Reading a minibinder's interface with a Corynebacterium carrier domain

The surface this binder covers is mostly helical, with hydrophobic side chains lying among charged and polar ones and with loops at its edges. It belongs to the target, a carrier domain-containing protein from Corynebacterium, and the sequence used here may be a single domain of that protein. Every structure and every effect on binding described here is computed, and none is measured.

Target sequence: MELSQRLDLSALKLDDAPSDPTANTEDASTFAQLTHLVERVTGEDTEGLDRETTLDGAGVASLDRIELAVRIEQELGVPIDEDTYRQHSTLGELCAYIEGHEDYKGA

Starting design, a minibinder of 81 residues: QSFIYHMSPAEFYDFLENDYYKTLGLEDLLVFYRVHMIYISIMEMNGEDSETFRFYRRKFPEVREYAERVRAEDAARAAAQ

A model of the two together, with the target as the first chain:
């Protein structure tokens, strides 16, 4: 799919942006992909967000959580529901859940 | 598990066209909103430019506005207790 391929390319470009000297490229890649989706959902810059930021603190509330879940499933392959959000309330926890999921389509 | 997940595409279209989503309780309404967005996302990904796609996109702001109103009313009732 052209849209799917373009979205993947954009996520890869964001993952490659140098912001941290860590050797754990896979974690940074997934976190960058997650914050990219959050930015698309909220329309707000995700600059300054970290793994400790809650979804509410990132501005993902109300119907935005539903949109985020749809985008995560479509682009990263991981089903997200309200129980997932309840059990993984920070961006770091949600990122780890996504990375550990057998259906994850990222790196 | 919401019955919305078991609707065929034709049933979903009819439900949307006839505004039957306005008869749903909050839980089912939020599922309906999710499924509506999934259909739009799939049609966008496939590069679809059909009357169905245009209809779904046109209706989406209406469904979102209604869903947000219902959610806000429910939250207001909970806060008043």
């Amino acid at each position: 799919m052209e849209l799917s391929q373009r979205l993947d390319l954009s996520a890869l470009k964001l993952d490659d942006a140098p912001s941290d000297p860590t050797a754990n490229t896979e974690d940074a890649s997934t976190f960058a992909q997650l914050t990219h989706l959050v930015e698309r959902v909220t329309g707000e810059d995700t600059e300054g967000l970290d793994r400790e930021t809650t979804l509410d603190g990132a501005g993902v509330a109300s119907l935005d959580r539903i949109e985020l879940a749809v985008r995560i499933e479509q682009e990263l392959g991981v089903p997200i529901d309200e129980d997932t959000y309840r059990q993984h309330s920070t961006l770091g926890e949600l990122c780890a859940y996504i990375e550990g999921h057998e259906d994850y389509k990222g790196a | 598990q919401s019955f919305i997940y078991h609707m065929s595409p034709a049933e979903f279209y009819d439900f949307l066209e006839n505004d039957y989503y306005k008869t749903l309780g909050l839980e089912d309404l939020l599922v309906f909103y999710r499924v509506h967005m999934i259909y739009i996302s799939i049609m966008e990904m496939n590069g679809e430019d059909s009357e169905t796609f245009r209809f779904y996109r046109r209706k989406f702001p209406e469904v979102r506005e209604y869903a947000e109103r219902v959610r806000a009313e429910d939250a207001a009732r909970a806060a008043a207790q």

In the starting model, the binder's second helix lies across the target's Leu63, Ile66, Glu67 and Val70, while its third helix meets the target's Ser62, Leu63 and Asp64. Each mutant makes an edit to the binder and is compared with its parent, the current lead, meaning the best design so far.

Is binding gained or reduced with S41V, which replaces a second-helix serine that only grazes the target's Gln74? It is reduced in the prediction, and the starting design remains the current lead. The mutant cannot be placed reliably on the target, so there are no contacts to explain the loss.

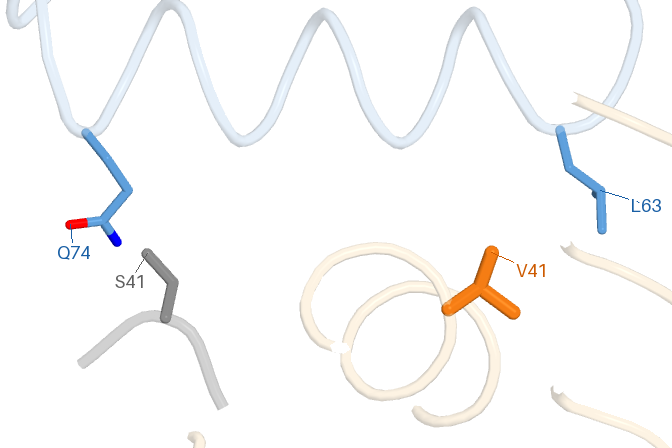
S41V is laid onto the earlier design's pose, with the old side chain in gray, the new one in orange, and the target's Leu63 and Gln74 in blue. Dashes in these pictures mark polar contacts in a single prediction; the text goes by what most predictions agree on, which may be fewer bonds.

Arg64, on the binder's third helix, rests against the target's Leu63 and forms a salt bridge with its Asp64. Does R64I compromise binding relative to the current lead? Yes, predicted binding suffers, and the edit is dropped. No dependable pose emerges. Isoleucine has no charge to offer an aspartate, so losing the salt bridge is a plausible cause.

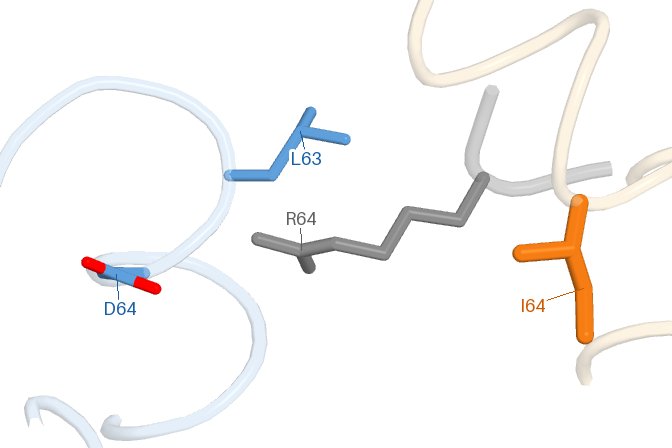
R64I is laid onto the earlier pose beside the target's Leu63 and Asp64.

The binder's Ile42, on the second helix, brushes the target's Gln74. What is the call on I42V: keep, cut, or indifferent? Indifferent; computed binding is flat, so isoleucine stays. The binder shifts, bringing Val42 against the target's Leu12 and its own Tyr39 against the target's Leu9. New contacts in a model do not necessarily add up to a better design.

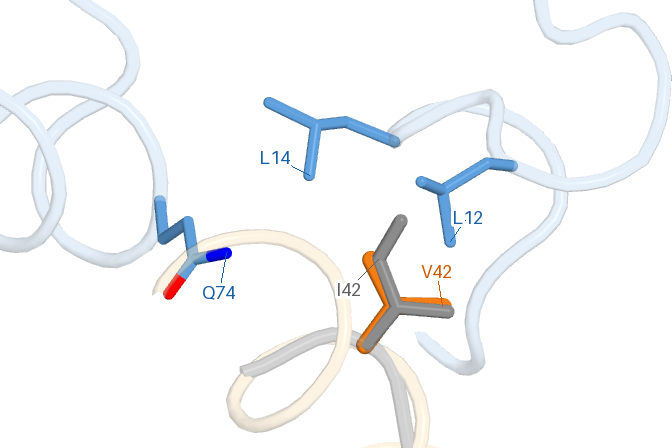
I42V is shown with the target's Leu12, Leu14 and Gln74, the old binder laid onto the new pose.

Ile38, on the binder's second helix, sits against the target's Val70. How does predicted affinity change with I38R? It rises, and this mutant becomes the current lead. The arginine only skims the target's Val70, Glu73 and Gln74. The pose moves, so that the binder's Met45 meets the target's Gln74 while its Arg64 leaves the target's Leu63. A positive charge near Glu73 may help, as may the new seating, but such light contacts do not settle the cause.

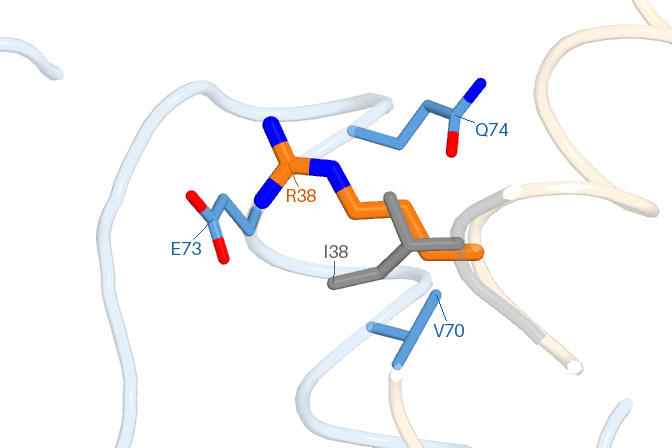
I38R is shown with the target's Val70, Glu73 and Gln74.

The binder's Leu30, also on the second helix, leans on the target's Ile66. Could L30E weaken the interaction? Yes, it is predicted to, and leucine stays. The glutamate still reaches Ile66, but a carboxylate is costly to draw out of water against a hydrophobic side chain. That probably makes the same contact less rewarding.

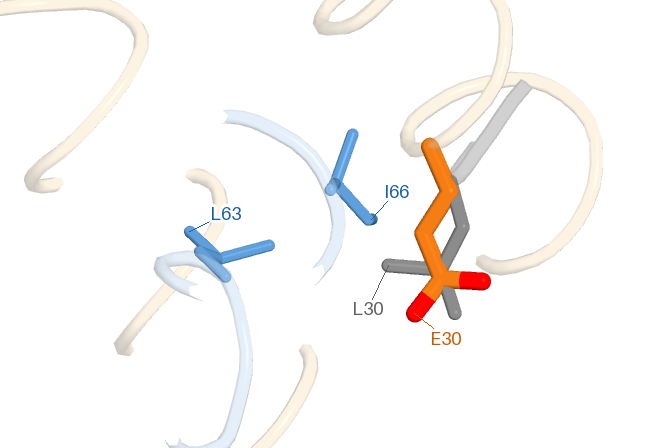
L30E is shown with the target's Leu63 and Ile66.

Is binding gained or reduced with M45H, at the second-helix methionine that now lies against the target's Gln74? Neither; modelled binding is about the same, and methionine is retained. Histidine meets Gln74 too, in a shifted pose, which suggests that either side chain can supply this contact.

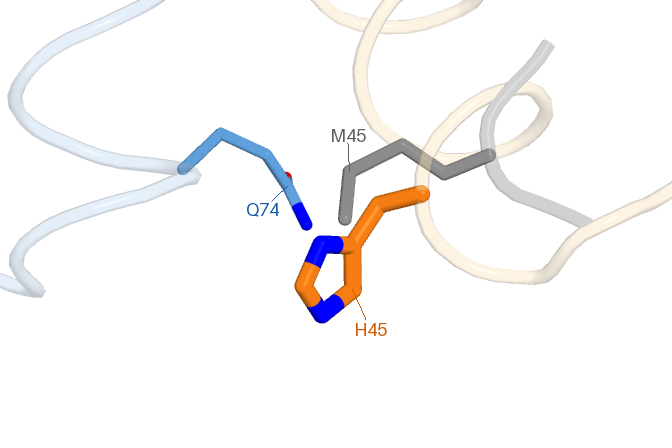
M45H is shown with the target's Gln74.

In the current lead, the binder's Arg64 still pairs with the target's Asp64. Does R64N compromise binding? Yes, severely in the prediction, and the edit is rejected. The model finds no convincing placement for the mutant. Asparagine is polar but short and neutral, so this result, taken with the isoleucine one, points to a need for positive charge, reach, or both.

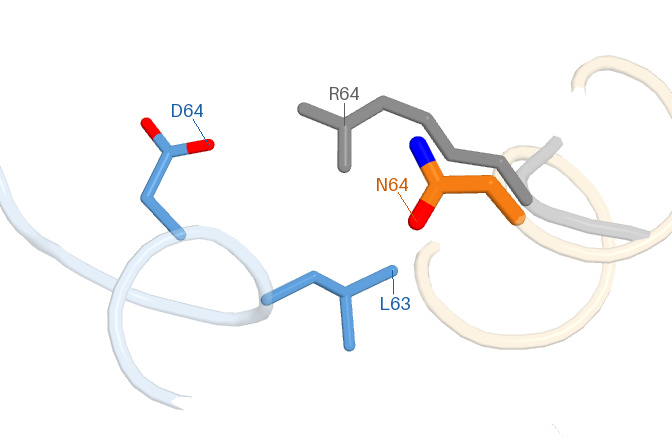
R64N is laid onto the earlier pose near the target's Leu63 and Asp64.

Arg34, on the binder's second helix, lies along the target's Ile66, forms a salt bridge with its Glu73 and hydrogen-bonds to the backbone of its Ile80. Is R34V one to keep, one to cut, or a matter of indifference? Cut; predicted binding is far worse. No trustworthy pose remains to inspect. Valine can supply neither the charge nor the side-chain hydrogen bond, so the edit probably removes several interactions at once.

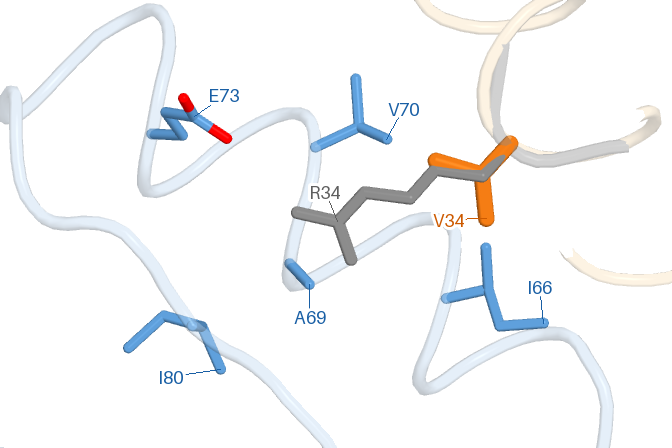
R34V is laid onto the earlier pose among the target's Ile66, Ala69, Val70, Glu73 and Ile80.

The binder's Met37, one turn further along that helix, nestles against the target's Glu67 and Val70. What happens to predicted affinity with M37F? It falls steeply, and methionine stays. The bound arrangement becomes uncertain. A likely reason is shape, since methionine can bend to follow a surface where a broad, rigid ring may not fit.

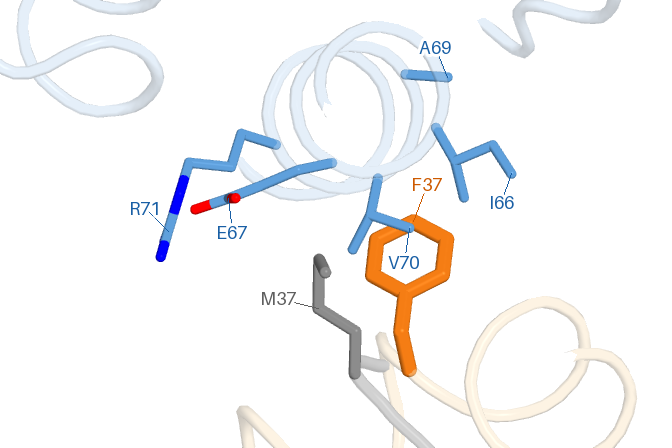
M37F is laid onto the earlier pose among the target's Ile66, Glu67, Ala69, Val70 and Arg71.

In the current lead, which carries I38R, the binder's Ser41 makes a backbone hydrogen bond with the target's Gln74. Could S41V weaken the interaction here? Unlikely; it is predicted to strengthen it greatly, and this mutant becomes the current lead. Valine fits against the target's Val70, Arg71 and Gln74. Elsewhere, the binder's Ile42, Met45 and Arg64 gain contact with the target's Gln74, Glu75 and Leu63, respectively.

Valine seems to fill a space that serine leaves open, helping its neighbors settle as well. The same edit lowers predicted binding in the starting design, and the two parents differ only at position 38. The value of Val41 therefore depends on that position, perhaps because the pose adopted with Arg38 puts the valine where it can fit.

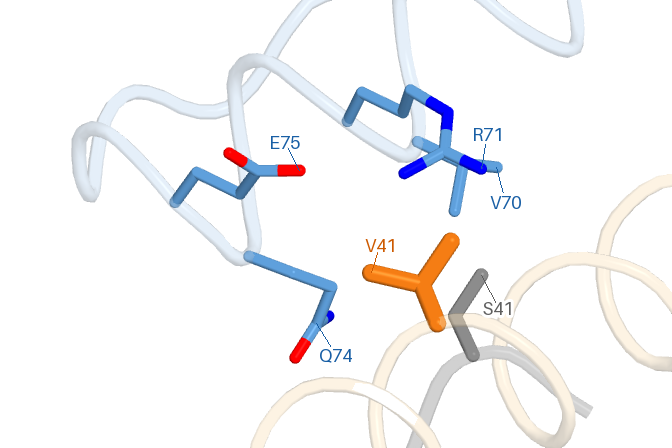
S41V is shown with the target's Val70, Arg71, Gln74 and Glu75.

The binder's Arg64 once again touches the target's Leu63 as well as pairing with its Asp64. Is binding gained or reduced with R64K? Neither; it is essentially unchanged in the prediction, and arginine stays. Lysine keeps the salt bridge but gives up Leu63, and the binder's Arg34 loses its hydrogen bond to the backbone of the target's Ile80. Since lysine serves where isoleucine and asparagine do not, a long, positively charged side chain appears to be what matters.

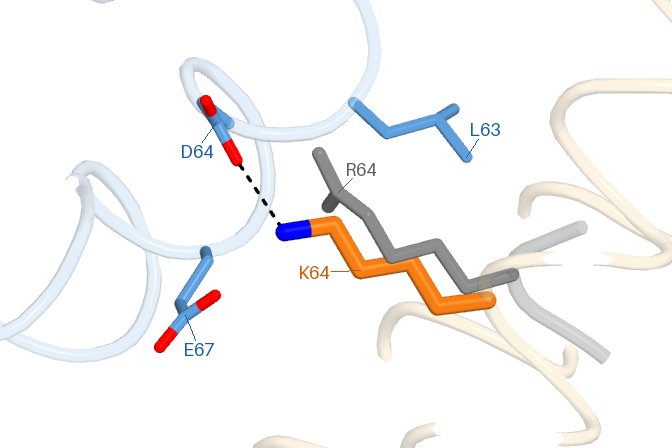
R64K is shown with the target's Leu63, Asp64 and Glu67.

Phe60, on the binder's third helix, makes only glancing contact with the target's Glu67. Does F60K compromise binding relative to the current lead? No, it is a predicted improvement, and the edit is carried forward with I38R and S41V. The pose adjusts, and lysine forms a salt bridge with Glu67. The gain plausibly comes from giving that acidic residue a charged partner in place of a ring that hardly engages it.

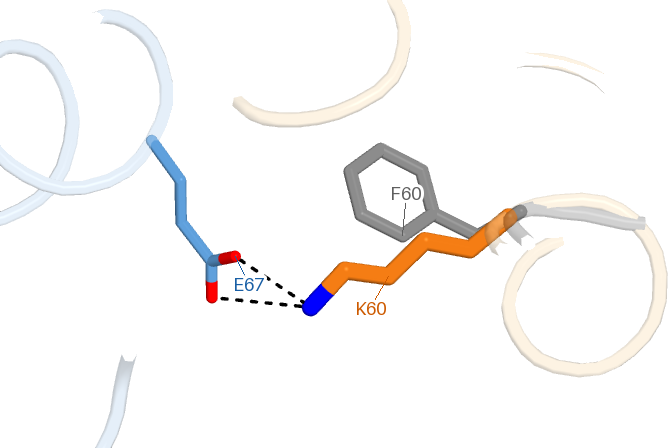
F60K is shown with the target's Glu67, the old binder laid onto the new pose.

The binder's Arg69, on the third helix, has no lasting contact with the target. What is the call on R69K: keep, cut, or indifferent? Indifferent; modelled binding is level, and the current lead stands. Lysine finds no steady partner either. The pose shifts and the binder's Arg34 loses a contact with the target's Val70, at no evident cost.

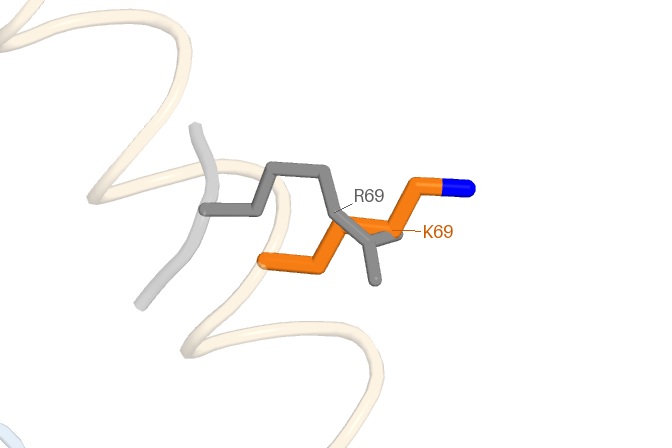
R69K is shown with no target residue near enough to be drawn.

How does predicted affinity respond to M37L, which replaces the second-helix methionine lying on the target's Glu67 and Val70? It falls, and the edit is discarded. The binder takes up a different pose, with leucine against the target's Leu63 and Ile66. Leucine and phenylalanine are both hydrophobic, yet both do worse, so this position seems to depend on the slender, unbranched shape of methionine.

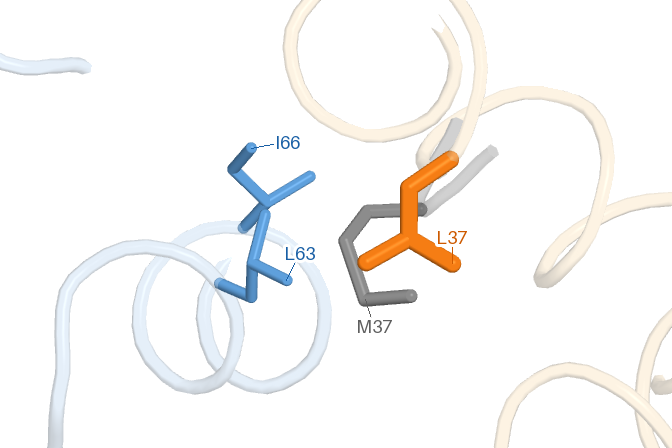
M37L is shown with the target's Leu63 and Ile66, the old binder laid onto the new pose.

The binder's own Arg71, on the third helix, just reaches the target's Ser62 and Leu63. Could R71M weaken the interaction? Unlikely; binding is expected to stay similar, and arginine is retained. Methionine settles more fully against both residues as the pose shifts. Neither the charge nor the closer packing seems decisive at this edge of the interface.

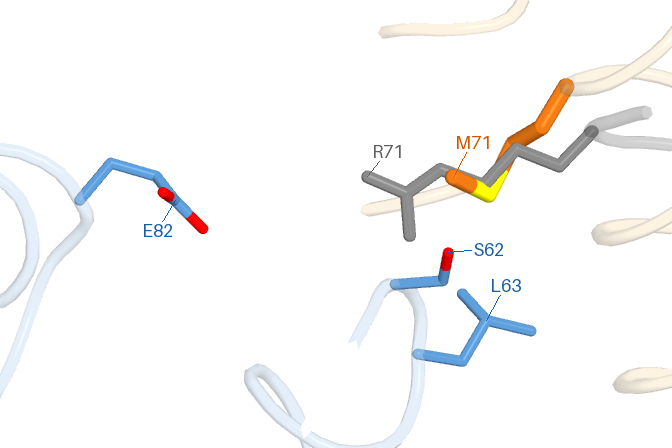
R71M is shown with the target's Ser62, Leu63 and Glu82.

Is binding gained or reduced with Y39Q, at a second-helix tyrosine that has no consistent contact with the target in the current lead? Neither; computed binding hardly differs, and tyrosine stays. The pose moves, but glutamine likewise remains unengaged, which probably explains why the exchange matters so little.

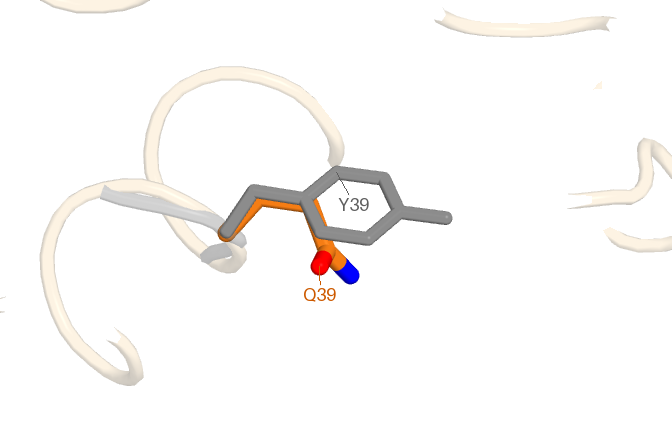
Y39Q is shown with the old binder laid onto the new pose and no target residue close enough to draw.

Tyr5 lies in a loop near the start of the binder and makes no stable contact with the target. Does Y5I compromise binding relative to the current lead? No, it roughly matches it in the prediction, and the edit is not taken up. Despite a shift in pose, isoleucine gains no regular partner, so this position appears to contribute little to the interface.

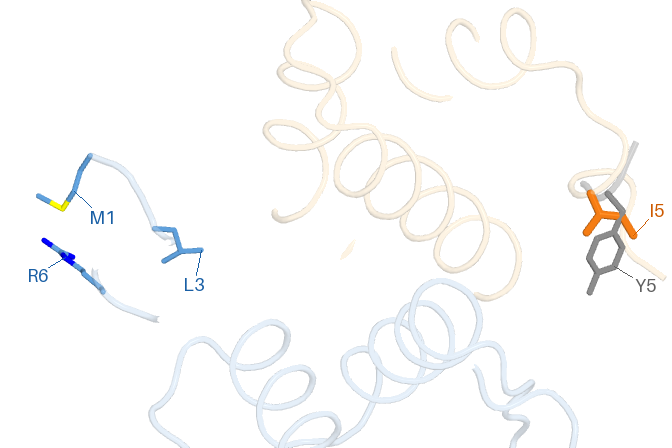
Y5I is shown with the target's Met1, Leu3 and Arg6.

The best design overall carries I38R, S41V and F60K. It is predicted to bind far better than the starting design, and its interface is modelled with confidence.

Final sequence: QSFIYHMSPAEFYDFLENDYYKTLGLEDLLVFYRVHMRYIVIMEMNGEDSETFRFYRRKKPEVREYAERVRAEDAARAAAQ

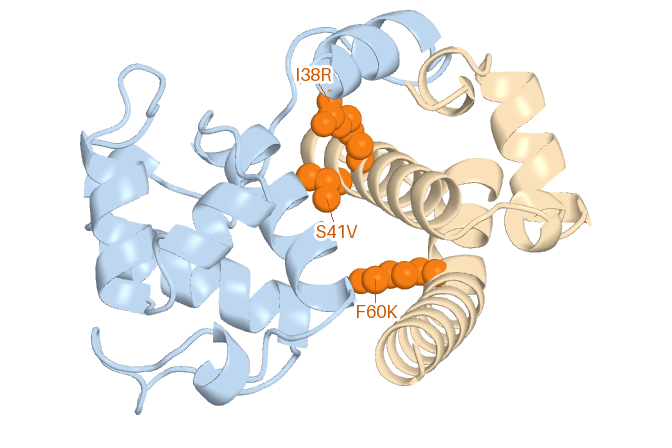
The whole final complex is shown with the target in pale blue, the binder in pale orange, and the side chains that differ from the start as orange spheres.

For this target, the predictions favor a binder that covers the hydrophobic strip of Leu63, Ile66 and Val70 with closely fitting side chains. On the binder's second helix, Leu30 and Tyr33 cover the Leu63 and Ile66 end, and flexible Met37 lies over the target's Glu67 and Val70. A small hydrophobic valine at binder position 41 extends the packing to the target's Arg71 and Gln74, but it is favored with Arg38 alongside and disfavored with Ile38.

Around that strip, the predictions favor long, positive side chains facing the target's acids: binder Arg34 with Glu73, Lys60 with Glu67, and arginine or lysine at position 64 with Asp64. The final model also pairs the binder's Glu44 with the target's Arg40 and Arg71, though no mutant tests Glu44 or Tyr33. Binder positions 5, 39, 42, 45, 69 and 71 tolerate the edits tried without clear gain. The changes to avoid, on these predictions, are an acid at position 30, a ring or a branched side chain at 37, and a shorter, neutral side chain at 34 or 64.